Interviewer: The target is a Staygreen protein domain-containing protein from Staphylococcaceae: MGLDMYIYLEDKETKEVIEYSYYRKFNALQGYFVKQYELENCGKVQLTYEMINDIYLMLNEIRHNPEKAHLLMPTFPGPFFGSYKYDQIYHAYVHQAAGDFYHAKFLDYEKYNLYFSSDW

The starting design is an 89-residue minibinder: NAELIAAADRAIAELQRLSEAGDLRGQYEVFNRVVTYFIDELAESPLRDSDDFLDFIFDLMDRVRFPMHRLIFGAEDESEEEYLRPFYQ

This is the structural model for those sequences.
């Protein structure tokens, strides 16, 4: 029970789906998508290069300035969404996501669509 | 406890089966679930703020997860060092 979060590639021709990333109860990132892109439960948001770059820069700034976490990507309350502290777990997910979004900038967007989705 | 050990044994067996089948994407998906399981257990534990345990999670990401991610999604000529550069420089 709780928040599951996915980034996936969809091959534009075959419609094959490939898991790019998975997070669980990283509620701050969920909150970002709700606030910025109006993500709904069981919904999805297609990621553009500009969105990926913006998110990477935000995550990377938090990596280098952890005291700014509450300003840049505040935690987001929800049912079984995990901890709302800016602690070691929060920063573990920031580390993972920063790498995932950095490398997403270099994916072949002529072949693939990239999506963020979540459910709870 | 016996349930946790059994769950770990099943995950190891599945990773071995997927490795023998050459299913790198399957291994990656199983590994992603293993990492998040440890994070969930930590979140419910007094070890939540332990630097040693969280350093272990960082090492798993950098030494196992991201190298697997590179093999699936990285460019053919991209070295492991280049792929991890954002975290070490």
């Amino acid at each position: 029970m709780g928040l599951d979060m996915y980034i996936y590639l969809e091959d534009k021709e075959t419609k094959e789906v490939i898991e790019y990333s998975y997070y669980r109860k990283f509620n701050a990132l969920q909150g970002y998508f709700v606030k910025q892109y109006e993500l709904e439960n069981c919904g999805k948001v297609q990621l553009t290069y500009e969105m990926i770059n913006d998110i990477y820069l935000m995550l990377n700034e938090i990596r280098h300035n952890p005291e700014k976490a509450h300003l840049l990507m505040p935690t987001f309350p929800g049912p079984f969404f995990g901890s709302y502290k800016y602690d070691q777990i929060y920063h573990a997910y920031v580390h993972q996501a920063a790498g995932d979004f950095y490398h997403a900038k270099f994916l072949d967007y002529e072949k693939y669509n990239l999506y963020f989705s979540s459910d709870w | 406890n016996a349930e946790l050990i059994a769950a770990a044994d099943r995950a190891i067996a599945e990773l071995q089966r997927l490795s023998e089948a050459g299913d790198l994407r399957g291994q990656y998906e199983v590994f992603n679930r293993v990492v998040t399981y440890f994070i969930d257990e930590l979140a419910e534990s007094p070890l939540r703020d332990s630097d040693d345990f969280l350093d272990f999670i960082f090492d798993l990401m950098d030494r196992v997860r991201f190298p697997m991610h590179r093999l699936i999604f990285g460019a053919e000529d991209e070295s492991e060092e280049e792929y991890l550069r954002p975290f070490y420089q």

Where does it sit?

Designer: Its second helix lies along a target strand around Tyr20, and its third against the target helix running from Gln88 to Phe106. All structures and binding effects here are computed, not measured. Each trial is compared with the baseline, the best design so far.

Interviewer: What happens with binder Arg33 to Glu and Phe58 to Tyr?

Designer: The pair is predicted to be very harmful. Arg33 forms a salt bridge with target Glu19 and rests on Tyr22; glutamate does neither, plausibly because Glu19 repels it. Tyr58 keeps phenylalanine's contact with target His95.

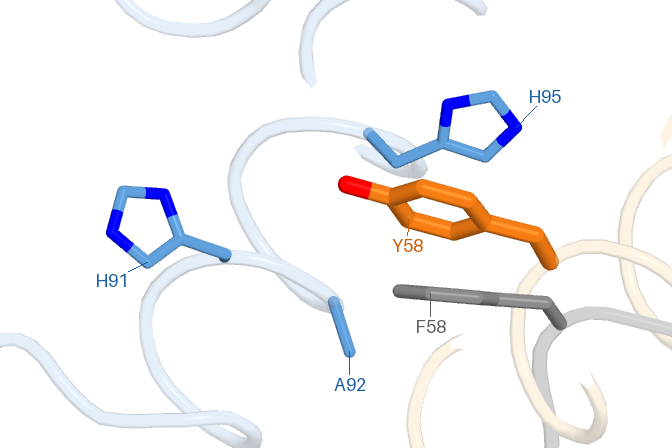
Phe58 to Tyr beside target His91, Ala92 and His95, with the old side chain gray, the new one orange and target residues blue. The close-ups each come from a single predicted structure, whose polar contacts are dashed; the description keeps to bonds found in a majority of the models.

Interviewer: And Arg48 to Met with Phe87 to Met?

Designer: They are predicted to be harmful. Uncharged Met48 gives up the loop's salt bridge to target Asp87 and hydrogen bond to Ser83. In the fourth helix, Met87 still meets target His95 but trades Gly99 for Arg63.

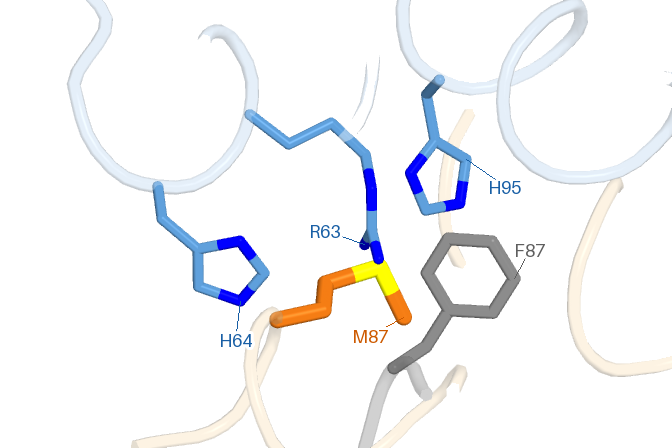
Phe87 to Met near target Arg63, His64 and His95, with the old binder overlaid on the new pose.

Interviewer: How about Phe66 to Tyr, Phe73 to Tyr and Glu78 to Asp?

Designer: Together they are predicted to be severely harmful, and no reliable binding arrangement emerges. Phe66 originally lies against target Gln96 and Gly99, and Phe73 among Leu9, Ile18, Tyr20 and Leu107, while Glu78 only grazes His103. Burying new hydroxyls could be costly, but that is inference.

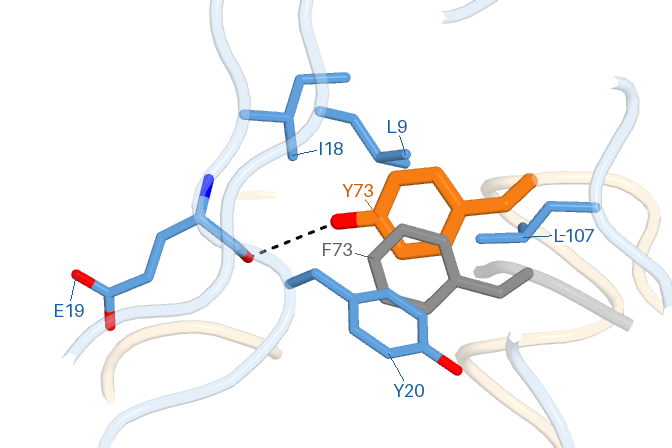
Phe73 to Tyr among target Leu9, Ile18, Tyr20 and Leu107.

Interviewer: What about Tyr28 to Phe and Phe31 to Arg, both in the second helix?

Designer: This combination is predicted to be helpful and becomes the baseline. The binder shifts, and Phe28 lies against target Ile18 and Tyr20, giving up a hydrogen bond to the Tyr20 backbone. Arg31 now bonds to that backbone and pairs with target Asp100, whereas Phe31 has no lasting contact. A long, positive side chain seems suited to linking the target's strand and helix.

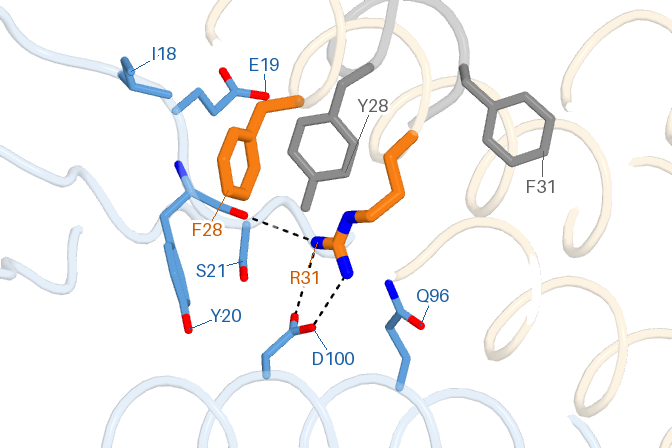
Tyr28 to Phe and Phe31 to Arg near target Ile18, Tyr20 and Asp100.

Interviewer: From there, Asn32 to Arg and Met68 to Phe?

Designer: They are predicted to be harmless, with no real gain, so the baseline stands. Arg32 replaces a hydrogen bond to the backbone of target Glu19 with a salt bridge to its side chain, perhaps an even trade. Position 68 loses only a glancing contact with target His103.

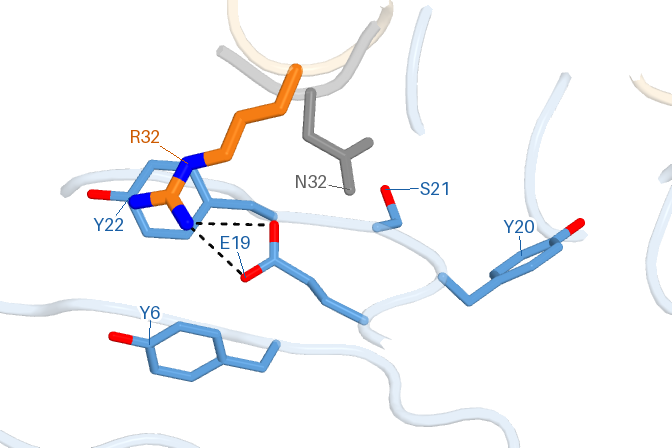
Asn32 to Arg beside target Glu19 and Tyr22.

Interviewer: Suppose it is Asn32 to Asp, with Ile39 to Met and Leu84 to Ile?

Designer: That set is predicted to be very harmful. Asp32 loses the backbone bond and puts a negative charge beside target Glu19, a likely source of repulsion. Met39 adds target Ala92 to its Tyr93 contact, and Ile84 just brushes Arg63.

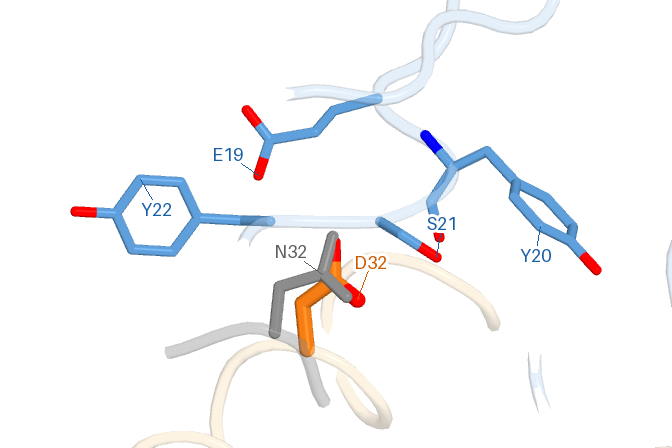
Asn32 to Asp near target Glu19, Tyr20 and Ser21.

Interviewer: What do Arg33 to Tyr and Met61 to Arg do?

Designer: The two are predicted to be strongly harmful. In this baseline, position 33 has no stable target contact with either residue. Met61, in the third helix, sits on target Ala92 and His95; arginine moves to His95 and Gln96 without finding a salt bridge. Binder Arg31 and Asp62 also lose hydrogen bonds.

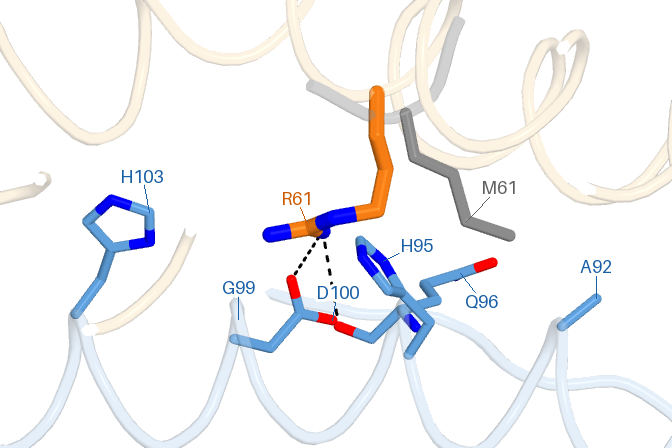
Met61 to Arg near target Ala92, His95 and Gln96.

Interviewer: And Met61 to Arg alongside Arg31 to Thr?

Designer: This pairing is predicted to be harmful. Short Thr31 loses both target Tyr20 and Asp100. The binder shifts and Arg61 takes over the Asp100 salt bridge, but leaves Ala92 and His95. Supplying that charge from another position apparently does not replace the whole network.

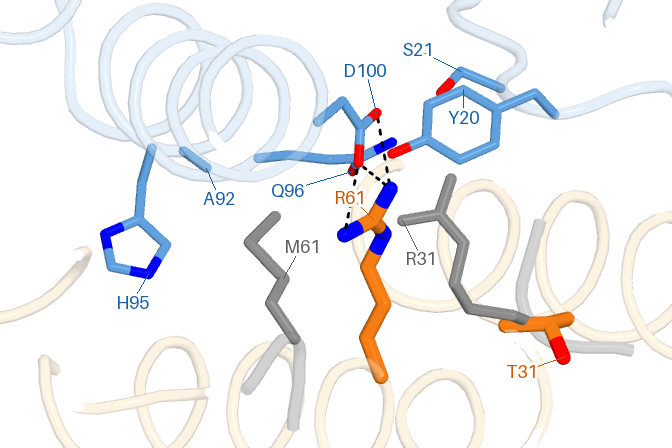
Met61 to Arg and Arg31 to Thr near target Tyr20, His95, Gln96 and Asp100.

Interviewer: How do Ala43 to Pro, Phe53 to Val and Leu71 to Tyr fare?

Designer: They are predicted to be very harmful, which the contacts do little to explain. Position 43 still touches target Ile89, and the other two have no persistent contact before or after. Proline and the changes in size may disturb the binder's own helices.

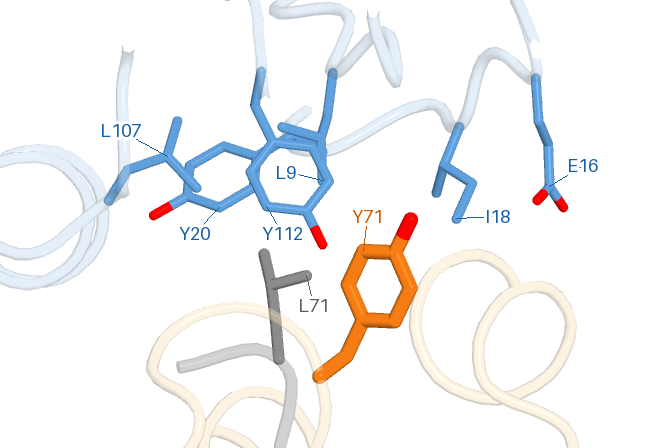
Leu71 to Tyr with target Leu9, Ile18, Tyr20 and Leu107.

Interviewer: What of binder Glu20 to Arg, Val35 to Asn and Asp49 to Gly?

Designer: The trio is predicted to be helpful, and all three carry forward. Asn35 keeps valine's contact with target Gln96, offering a polar amide to a polar neighbor. In the loop, Gly49 makes a backbone hydrogen bond to target Gln88, which Asp49 only skims. Binder position 20 stays off the interface. No single mutation can take the credit.

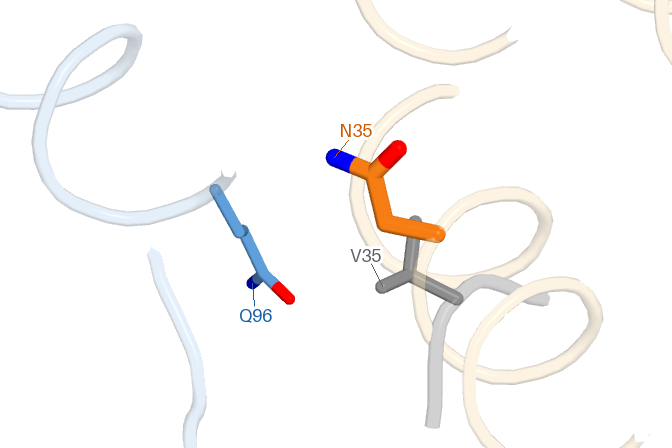
Val35 to Asn beside target Gln96.

Interviewer: Then Asn32 to Trp, Asp62 to Gln and Phe87 to Tyr?

Designer: These are predicted to be highly harmful. Bulky Trp32 drops asparagine's hydrogen bond, now to the target Tyr20 backbone, and Gln62 loses the one to His95. Tyr87 leaves target Arg63 to bond with Asp100 and His103, but the binder shifts and its Arg25 loses hold of the strand. New bonds need not repay a displaced interface.

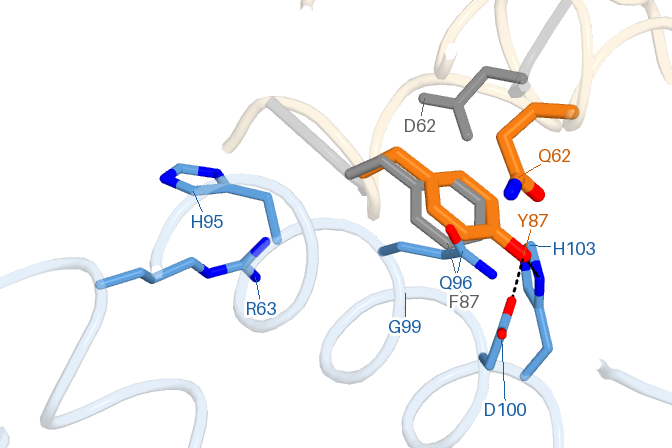
Phe87 to Tyr and Asp62 to Gln near target His95, Asp100 and His103, with the old binder overlaid on the new pose.

Interviewer: What follows from Gly49 to Ile and Met61 to Ser?

Designer: The change is predicted to be very harmful. Ile49 touches target Gln88 but loses the backbone bond. Serine seems too short to reproduce methionine's packing against target His95 and Gln96, and hardly reaches His95.

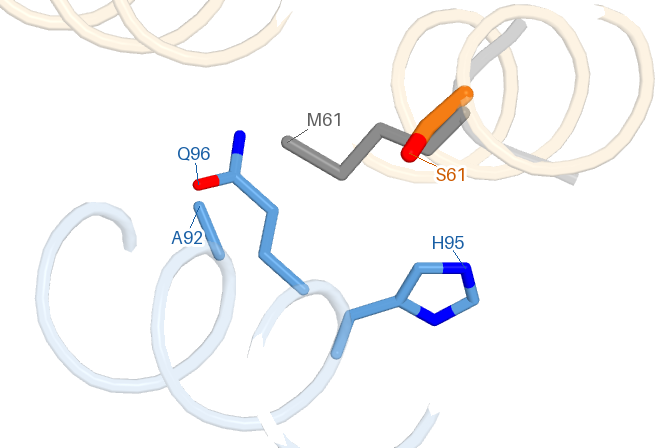
Met61 to Ser near target Ala92, His95 and Gln96.

Interviewer: How about Asp62 to Asn, Arg65 to His and Phe73 to Tyr?

Designer: This third-helix set is predicted to be severely harmful. Asn62 preserves the bond to target His95. His65, shorter and mostly neutral, retains only target His103, losing arginine's Asp100 salt bridge and Gln96 backbone bond. Tyr73 loses target Tyr20 and Phe106. Either loss could matter.

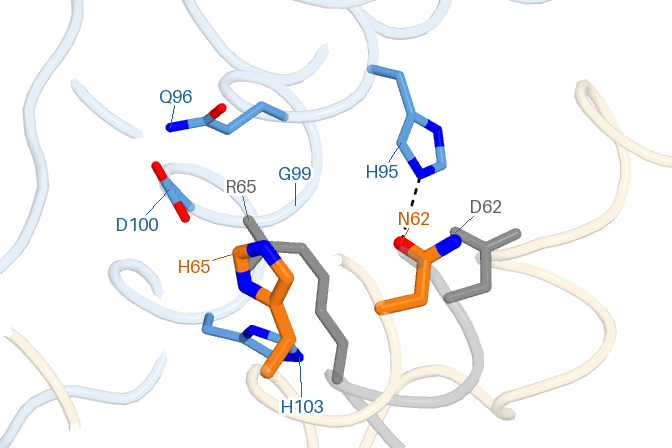
Arg65 to His and Asp62 to Asn near target His95, Gln96, Asp100 and His103.

Interviewer: And Phe28 to Tyr with Gly49 to Asp?

Designer: These reversions are predicted to be helpful and form the new baseline. Tyr28 keeps target Tyr20, adds Ile18 and hydrogen-bonds to His103, a partner it lacks in the starting design. Asp49 retains the backbone bond to target Gln88, so that bond does not require glycine. The earlier gains may therefore owe more to the accompanying mutations.

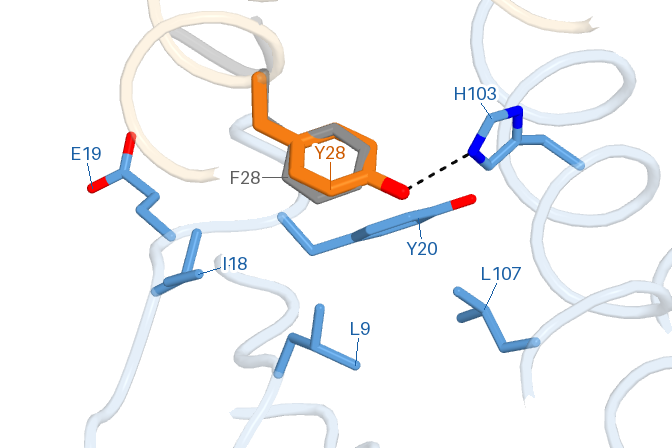
Phe28 to Tyr among target Ile18, Tyr20 and His103.

Interviewer: What happens with Arg31 to Phe and Leu84 to Ala?

Designer: They are predicted to be strongly harmful. Phenylalanine cannot supply arginine's bonds to target Tyr20, Ser21 and Asp100. The binder shifts, and its Tyr28 loses target His103. Ala84 gains a contact with target His64, and binder Arg65 picks up Ser21 and Asp100, apparently without compensating.

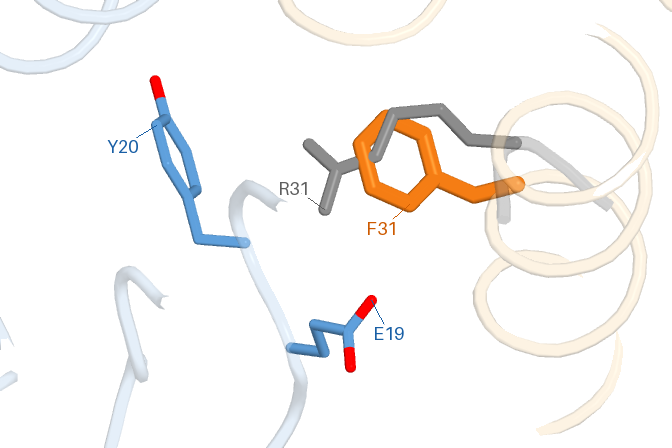
Arg31 to Phe near target Glu19 and Tyr20, with the old binder overlaid on the new pose.

Interviewer: And Leu24 to Asn with Glu81 to Val?

Designer: That pair is predicted to be harmful. Leu24 covers target Ile18, and polar asparagine loses this hydrophobic contact, the likelier cause. Position 81 has no regular target partner either way.

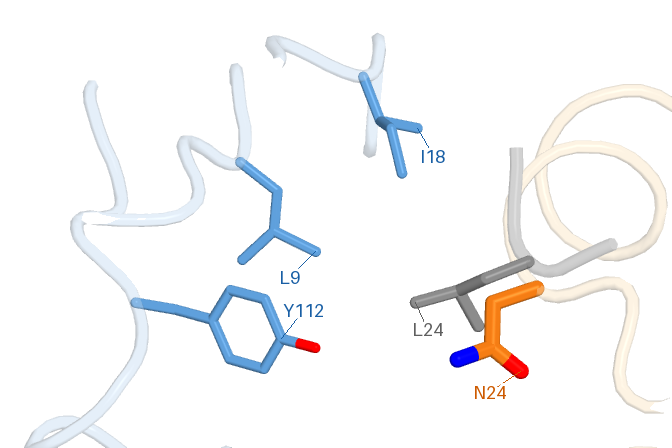
Leu24 to Asn near target Leu9, Ile18 and Tyr112.

Interviewer: What about Arg25 to His, Phe58 to Tyr and Asp62 to Gly?

Designer: They are predicted to be very harmful, leaving no dependable model of the complex. In the baseline, Arg25 pairs with target Glu16, bonds to the Val17 backbone and lies on Ile18, while Phe58 and Asp62 both hold His95. Histidine's shorter reach and glycine's tendency to loosen helices may both contribute.

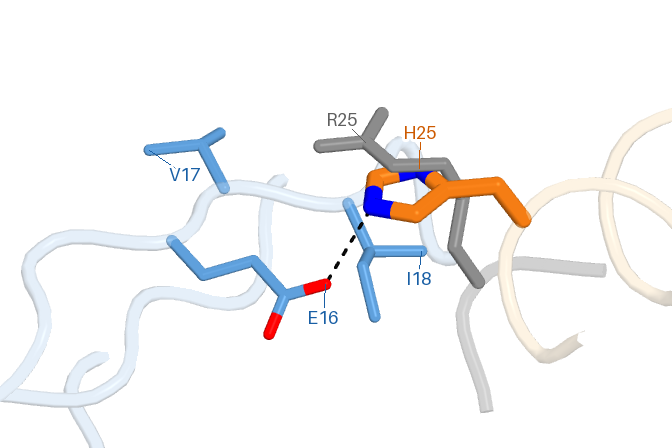
Arg25 to His beside target Glu16, Val17 and Ile18.

Interviewer: Which design comes out best overall?

Designer: The baseline with Tyr28 and Asp49 restored, which is predicted to be far better than the start. Its net mutations are Glu20 to Arg, Phe31 to Arg and Val35 to Asn.

Its sequence is: NAELIAAADRAIAELQRLSRAGDLRGQYEVRNRVNTYFIDELAESPLRDSDDFLDFIFDLMDRVRFPMHRLIFGAEDESEEEYLRPFYQ

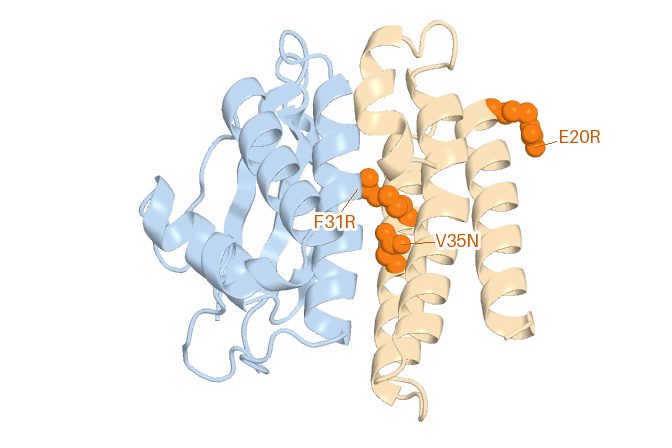
The final complex, with the target pale blue, the binder pale orange and side chains that differ from the start as orange spheres.

Interviewer: So what does this target want from a binder?

Designer: The predictions favor a binder that grips strand and helix together. Arg31 links target Tyr20 and Ser21 to Asp100, while Tyr28 spans Ile18 and His103. Along the strand, they favor arginine at 25 for target Glu16, a hydrophobic residue at 24 over Ile18, and asparagine or arginine at 32 by Glu19.

Along the target helix, they favor nonpolar Phe58 and Met61 against His95, with Asp62 and Arg65 hydrogen-bonding to it. Phe73 covers target Phe106 and Leu107, and binder residues 49 and 51 offer hydrogen bonds to Gln88.

Since the mutations come in groups, the cautions are inferences. The predictions discourage negative charge near target Glu19, losing arginine at 31, charged or small residues at 61, and added hydroxyls at 58 or 73.